Biochemist: The target is a BLUF domain-containing protein from Brevundimonas, possibly just one domain of it: MSGELERLIYASQATRDYPSLEAIAGIVEVSDRNNRQNGVTGALVLADGVFLQVLEGAAPDIELTLSRLLRDPRHTDLQVLQRHPVGFRQFEGWGLVGAALEPTRQSVMDELIGFAQADPDYVVDRVRTLVADQASREAGGRSNDSI

The starting design is a 69-residue minibinder: MLSKEFLEFLFKIYRFLKKKGASRITIYRILFPVMVAYLGDDYSNKEYRKFFREVLKYIEEKEKELEKQ

Modelled complex:
Amino acid sequence: MSGELERLIYASQATRDYPSLEAIAGIVEVSDRNNRQNGVTGALVLADGVFLQVLEGAAPDIELTLSRLLRDPRHTDLQVLQRHPVGFRQFEGWGLVGAALEPTRQSVMDELIGFAQADPDYVVDRVRTLVADQASREAGGRSNDSI
Amino acid sequence: MLSKEFLEFLFKIYRFLKKKGASRITIYRILFPVMVAYLGDDYSNKEYRKFFREVLKYIEEKEKELEKQ
Repeated sequence: MSGELERLIYASQATRDYPSLEAIAGIVEVSDRNNRQNGVTGALVLADGVFLQVLEGAAPDIELTLSRLLRDPRHTDLQVLQRHPVGFRQFEGWGLVGAALEPTRQSVMDELIGFAQADPDYVVDRVRTLVADQASREAGGRSNDSI
Repeated sequence: MLSKEFLEFLFKIYRFLKKKGASRITIYRILFPVMVAYLGDDYSNKEYRKFFREVLKYIEEKEKELEKQ
């Protein structure tokens, strides 16, 4: 199997108020399960009513997943920010893993949106850090990341 | 460090886009390449990221000023 793997970065606007990661836990769980079945891995970041997702998979699997996302009434204004071939997965092990930004960090989302076209690798690195920080908070530990 | 004149220019573009009803996603998707186009090609991606953070910080500060009215 050759290097058919792609990474998609998109953002969308939530159609409801989601004040926390707990509020979207069901969405994340269902998407994680569906993505695993479809050979897709990725992450979701929520901030101030905006979703940003990074998805990885073979091109046909990405297309199928994107068509389902476009019909999902839980968000609108879906914009593909970047899509490109990659050599390996950055979110292996998760069909979808989530993080929510605290109010004091809302501008991080604006930064990610701005950089995604020009510097997608940086955006992916930031998303990996954000989901790792989220996991630390859920375990009751402190965030301690030196990236 | 970006000049105040440049930051005010980008803030005017930001306000114009908001007034026209552009979404948050559309706004920041436009602002970054506008900043890059104005600054020119002499900077690394790391430097453009630093500049864009200055722009975001300026916008945040200016919005807080408007909320206090």

Structural biologist: Every structure and outcome here comes from computational prediction, with nothing measured at the bench.

Biochemist: What happens with R49E and F52L, both in the binder's third helix?

Structural biologist: The pair is predicted to be very harmful. Originally, R49 forms a salt bridge with target D119 and rests against F115 and Y122, while F52 covers target E111, G114 and F115. The variant has no reliable bound structure. Charge reversal beside D119 and loss of an aromatic ring are both plausible causes.

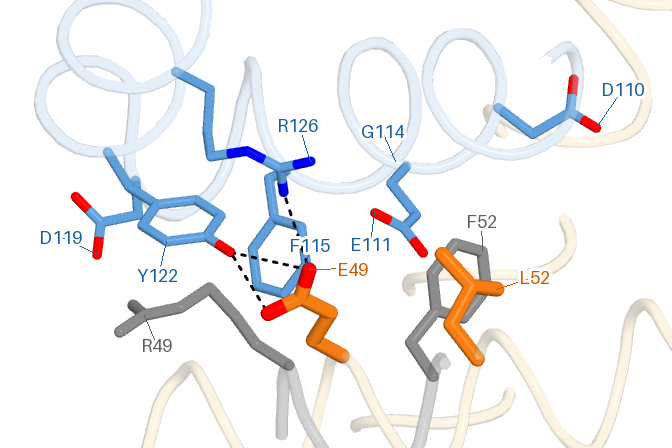
R49E and F52L near target E111, F115, D119 and Y122, with old side chains gray, new ones orange and target residues blue. The close-ups each come from a single predicted structure, whose polar contacts are dashed; the description keeps to bonds found in a majority of the models.

Biochemist: And K19E, in the first helix?

Structural biologist: That substitution is predicted to be helpful. Neither lysine nor glutamate makes a consistent contact with the target here, so the contacts don't explain the gain. This variant becomes the parent sequence, the baseline for comparison.

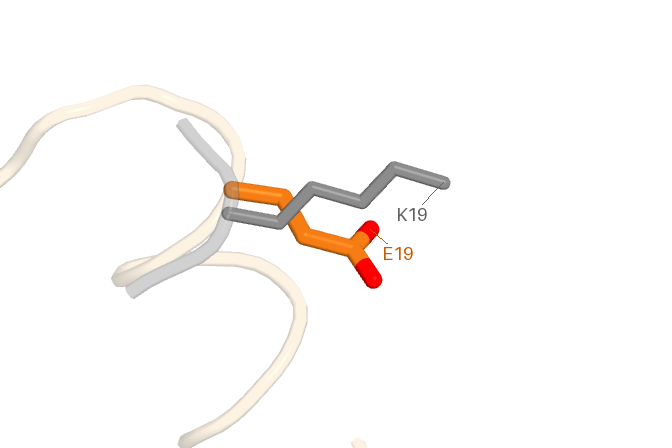
K19E, with no target residue close enough to draw.

Biochemist: How does R24Q with L56I fare?

Structural biologist: It is predicted to be harmless, with no real gain. R24, in the second helix, bridges to target D48 and D110 and hydrogen-bonds to the Q106 backbone; glutamine keeps only a hydrogen bond to D110. In the third helix, I56 retains leucine's contacts with target D110 and E111 and adds S107. Binder I25 also reaches target Q13, while binder E60 comes near the like-charged D110. Gains and losses may cancel, and the parent sequence stays.

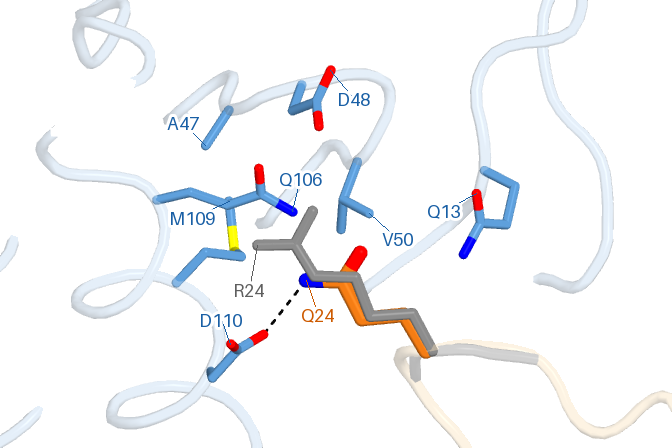
R24Q near target D48, Q106 and D110.

Biochemist: What about Y28K with R53H?

Structural biologist: Together they are predicted to be severely harmful. In the parent sequence, Y28 of the second helix lies against target D110 and I113. R53, in the third, forms a salt bridge with target E111 and a hydrogen bond with Y122. The variant cannot be placed on the target with confidence. Lysine lacks the flat ring, and histidine is shorter than arginine and mostly uncharged, so either could be responsible.

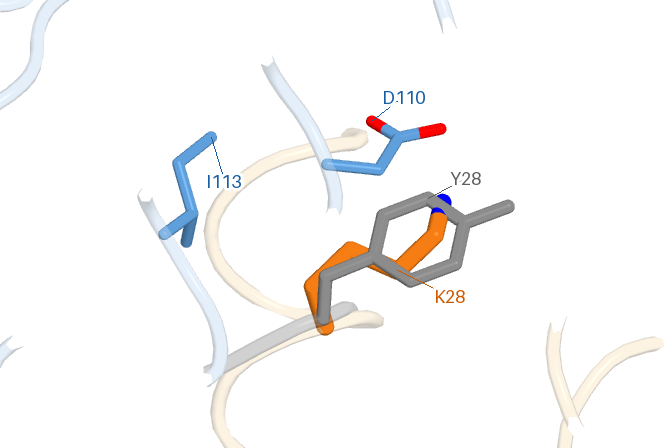
Y28K beside target D110 and I113.

Biochemist: Suppose R49E is paired with N45D.

Structural biologist: This combination is predicted to be harmful. N45, also in the third helix, originally touches target D119. Now both D45 and E49 put negative charge near that aspartate. E49 still meets target F115, but arginine's salt bridge and its contact with Y122 are gone. Repulsion is a reasonable inference, though the blame can't be divided.

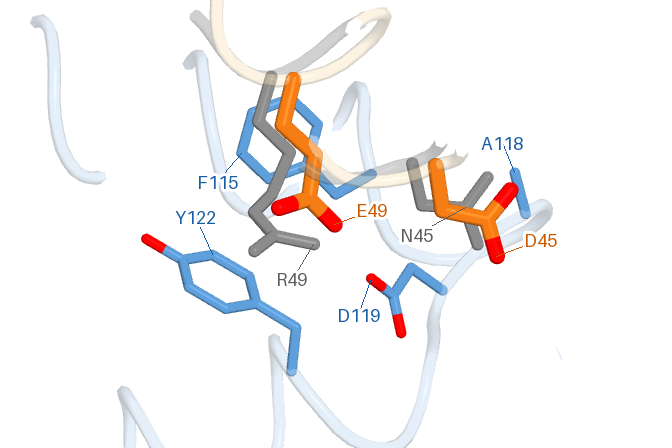
N45D and R49E near target F115, D119 and Y122.

Biochemist: What does Y28F do alone?

Structural biologist: It is predicted to be harmless, performing about like the parent sequence. Phenylalanine sits against target D110 and I113 as tyrosine does, suggesting that the ring provides the packing, although binder R24 loses its salt bridge to target D48. The substitution isn't kept.

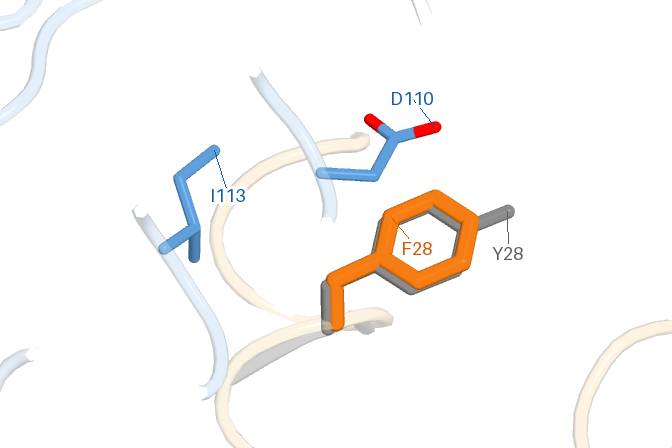
Y28F next to target D110 and I113.

Biochemist: And I25L together with L56S?

Structural biologist: The prediction is strongly harmful. I25, in the second helix, normally nestles among target A11, S12, V50, Q79 and I113, and L56 leans on target D110 and E111. No dependable complex emerges for the variant. Leucine's different branching may fit that site poorly, or the small, polar serine may leave too little packing surface.

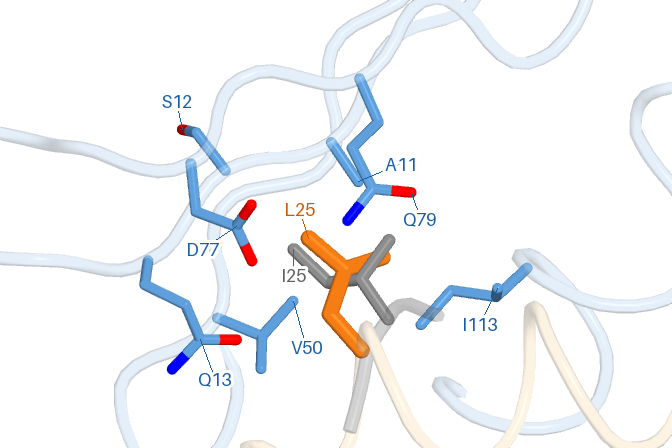
I25L among target A11, S12, V50, Q79 and I113.

Biochemist: How about F52M?

Structural biologist: Methionine there is predicted to be harmful. It keeps phenylalanine's contacts with target E111 and F115 but misses G114. Target F115 also loses binder F32 as a partner and picks up binder Y48. Glycine has no side chain, so it leaves a flat patch on the target helix that a ring probably covers better than a flexible chain.

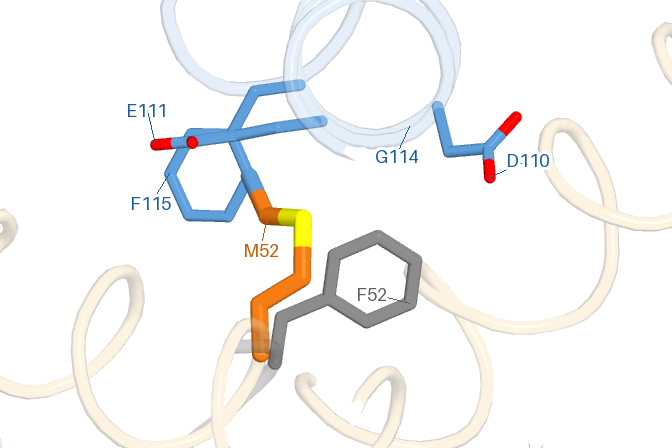
F52M near target E111, G114 and F115.

Biochemist: What comes of R24I and F32L, both in the second helix?

Structural biologist: They are predicted to be harmful as a pair. I24 only grazes target Q13, V50 and D110, giving up arginine's salt bridges. L32 just brushes target G114, whereas phenylalanine rests on both G114 and F115. Binder F52 also loses target E111. New contacts from binder S23 and I25 to target Q13, and a hydrogen bond from binder Y28 to target D110, apparently don't compensate.

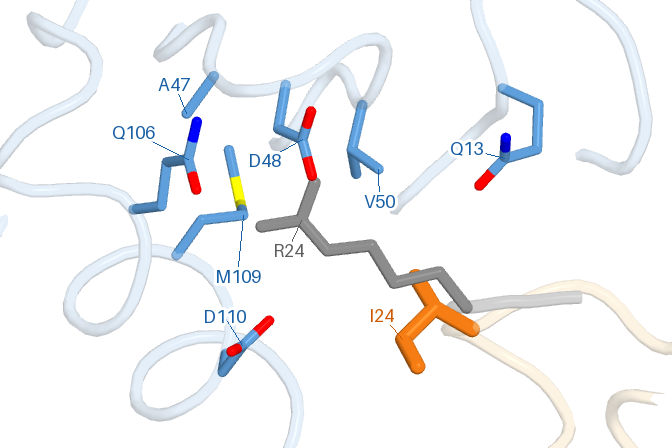
R24I near target Q13, D48, V50 and D110.

Biochemist: And F16E with E60K?

Structural biologist: This variant is predicted to be helpful. Position 16 is in the first helix and position 60 in the third, and neither holds a lasting contact with the target before or after. Lysine might suit the nearby acidic target surface better than glutamate, but no contact establishes that, and neither substitution can be credited alone. Both enter the parent sequence.

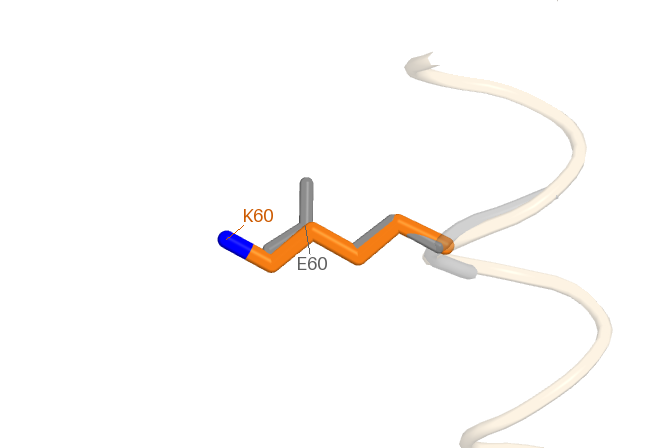
E60K, with no target residue near enough to show.

Biochemist: On that background, what do Y28F and L56I do?

Structural biologist: They are predicted to be harmless, leaving things about level. F28 preserves tyrosine's packing against target D110 and I113, while I56 keeps leucine's contacts with target D110 and E111 and adds S107. Both are conservative changes, and the parent sequence stays as it is.

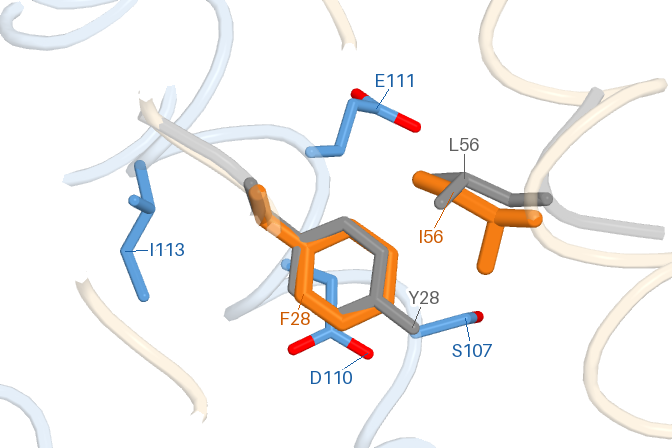
Y28F and L56I near target S107, D110, E111 and I113.

Biochemist: And Y28F by itself in this parent sequence?

Structural biologist: Here it is predicted to be harmful. The ring still meets target D110 and I113, though binder R24 loses contact with target V50. The contacts at position 28 don't explain why the same substitution is neutral in the earlier parent sequence or alongside L56I. Its tolerance seems to depend on context, so tyrosine stays.

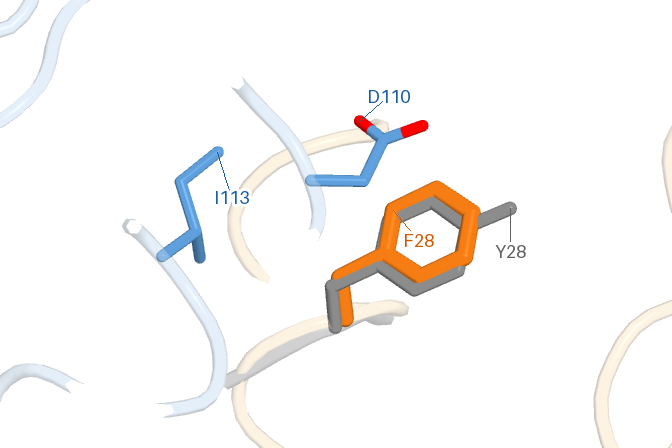
Y28F against target D110 and I113.

Biochemist: What is the result of F32L with L56W?

Structural biologist: That pairing is predicted to be highly harmful. L32 touches target G114 but loses F115, and W56 contacts and hydrogen-bonds to target D110 but loses E111. Binder I25 leaves target I113 and meets D77, while binder T26 and R24 lose hydrogen bonds to target Q79 and the D48 backbone, respectively. Despite new contacts from binder Y28 and R29, the smaller leucine, the bulky tryptophan or both seem to unsettle the fit.

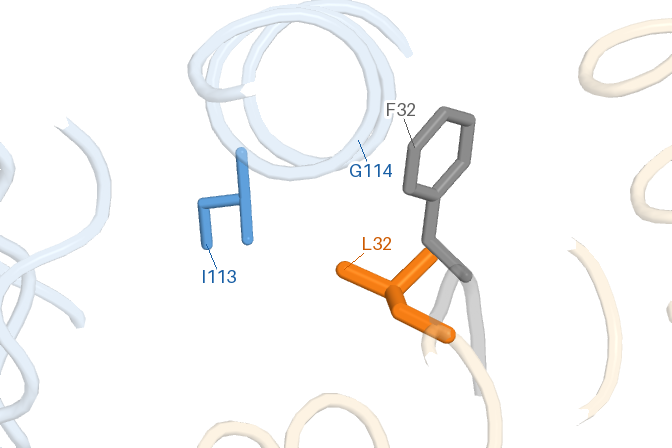
F32L near target I113 and G114, with the old binder laid onto the new pose.

Biochemist: What about I25R and T26Y?

Structural biologist: A very harmful effect is predicted. In the parent sequence, I25 fills its site beside target V50 and I113, and its neighbor T26 hydrogen-bonds to target Q79. The variant's binding mode is too uncertain to interpret. A long, charged arginine probably suits that largely nonpolar site badly, but tyrosine's bulk could also interfere.

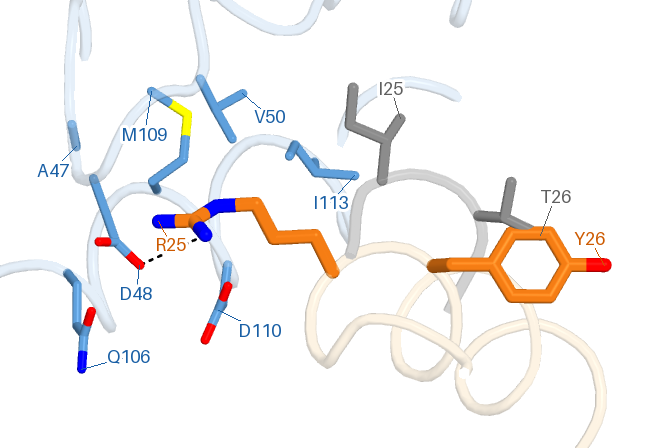
I25R and T26Y, with target residues including D48, V50, D110 and I113.

Biochemist: How does R53Q do on its own?

Structural biologist: It is predicted to be severely harmful. Glutamine still touches target E111 but loses the salt bridge to it and the hydrogen bond to Y122, and binder F52 slips off target G114. Arginine's charge and reach therefore seem valuable, even though it sits near the target's positively charged R126.

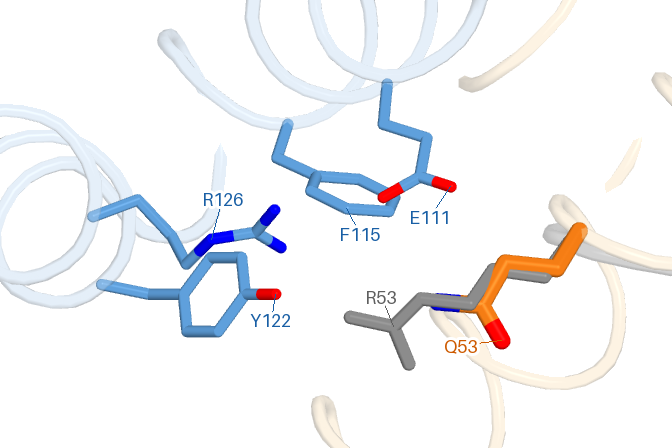
R53Q near target E111, Y122 and R126.

Biochemist: And S23E, in the loop leading into the second helix?

Structural biologist: This one is predicted to be strongly harmful. Serine hydrogen-bonds to target D77, whereas glutamate hardly reaches it, and added packing between binder R24 and target D48 doesn't make up the loss. The likely problem is replacing a small hydrogen-bond donor with a larger, negative group beside an aspartate.

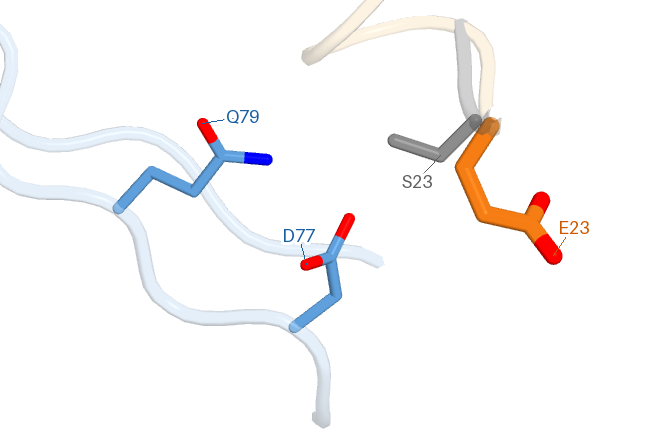
S23E near target D77 and Q79.

Biochemist: What if R49Q accompanies R53Q?

Structural biologist: The double substitution is predicted to be very harmful. Q49 stays against target F115 and Y122 and hydrogen-bonds to E111 and Y122, and Q53 also hydrogen-bonds to E111. Yet both arginines' salt bridges disappear, as does the one from binder R24 to target D48. Neutral hydrogen bonds appear to be poor replacements, though R53Q is so damaging alone that the share of R49Q is unclear.

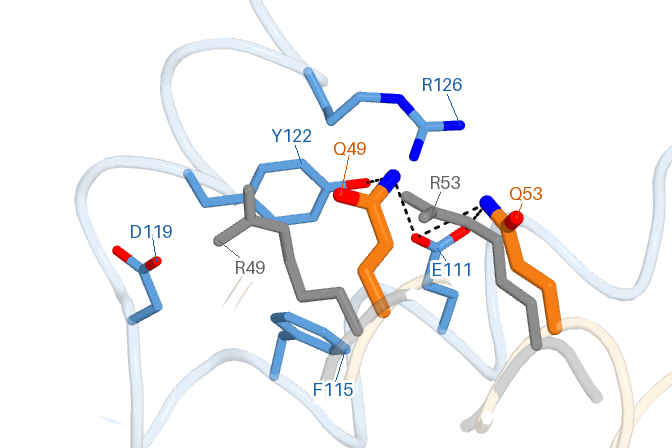
R49Q and R53Q near target E111, F115, D119 and Y122.

Biochemist: How about Y48K with L56I, both in the third helix?

Structural biologist: They are predicted to be helpful. Binder position 48 has no persistent target contact as tyrosine or lysine, and I56 meets target D110 and E111 just as leucine does. Binder K60, however, now forms a salt bridge with D110. That may account for the gain, though it can't be assigned to either substitution. Both are kept.

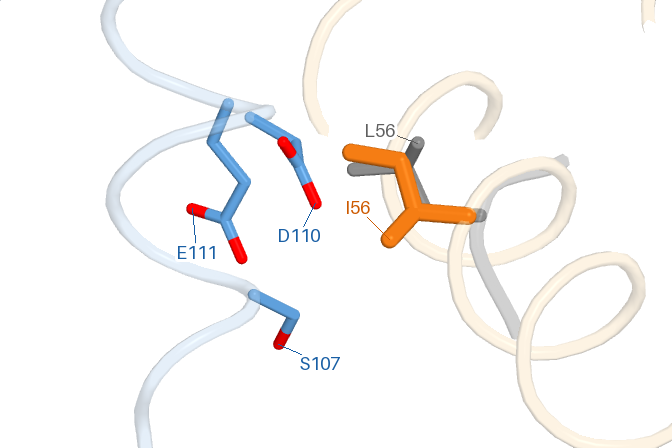
L56I near target S107, D110 and E111.

Biochemist: Which design comes out best overall?

Structural biologist: That variant, carrying F16E, K19E, Y48K, L56I and E60K, is predicted to be far better than the starting design, with a confidently modelled interface: MLSKEFLEFLFKIYRELKEKGASRITIYRILFPVMVAYLGDDYSNKEKRKFFREVIKYIKEKEKELEKQ

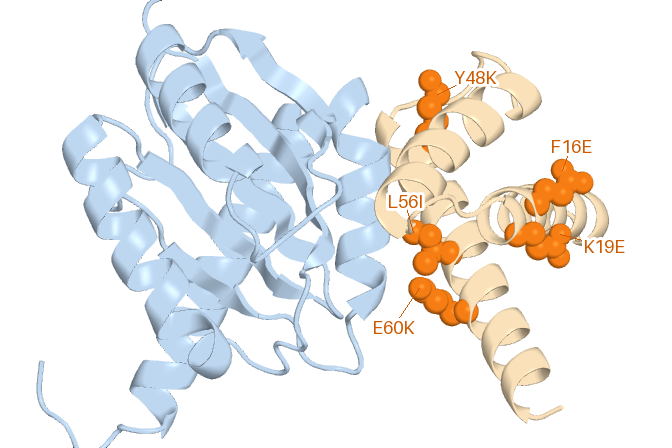
The whole final complex, with the target pale blue, the binder pale orange and side chains that differ from the start as orange spheres.

Biochemist: So what does this target want from a binder?

Structural biologist: The predictions favor positive side chains facing its acidic residues: binder R53 at target E111, R49 at D119, R24 at D48 and D110, and K60 at D110. The evidence is clearest for R53, while position 24 accepts glutamine alongside L56I.

For packing, they favor binder I25 in the site by target V50 and I113, Y28 against I113, aromatic F32 and F52 over G114 and F115, and isoleucine or leucine at position 56. Along the target's strand and adjoining loop, binder S23 hydrogen-bonds to D77, T26 to Q79, and R29, which is never varied, to Q79 and the V80 backbone.

They disfavor acidic residues facing target D77 or D119, neutral replacements for binder R53, and loss of the aromatic rings. Reshaping binder position 25 or making 56 much smaller or larger also looks risky, though those changes only appear in pairs. The predicted gains come from keeping this core largely intact while changing residues around it.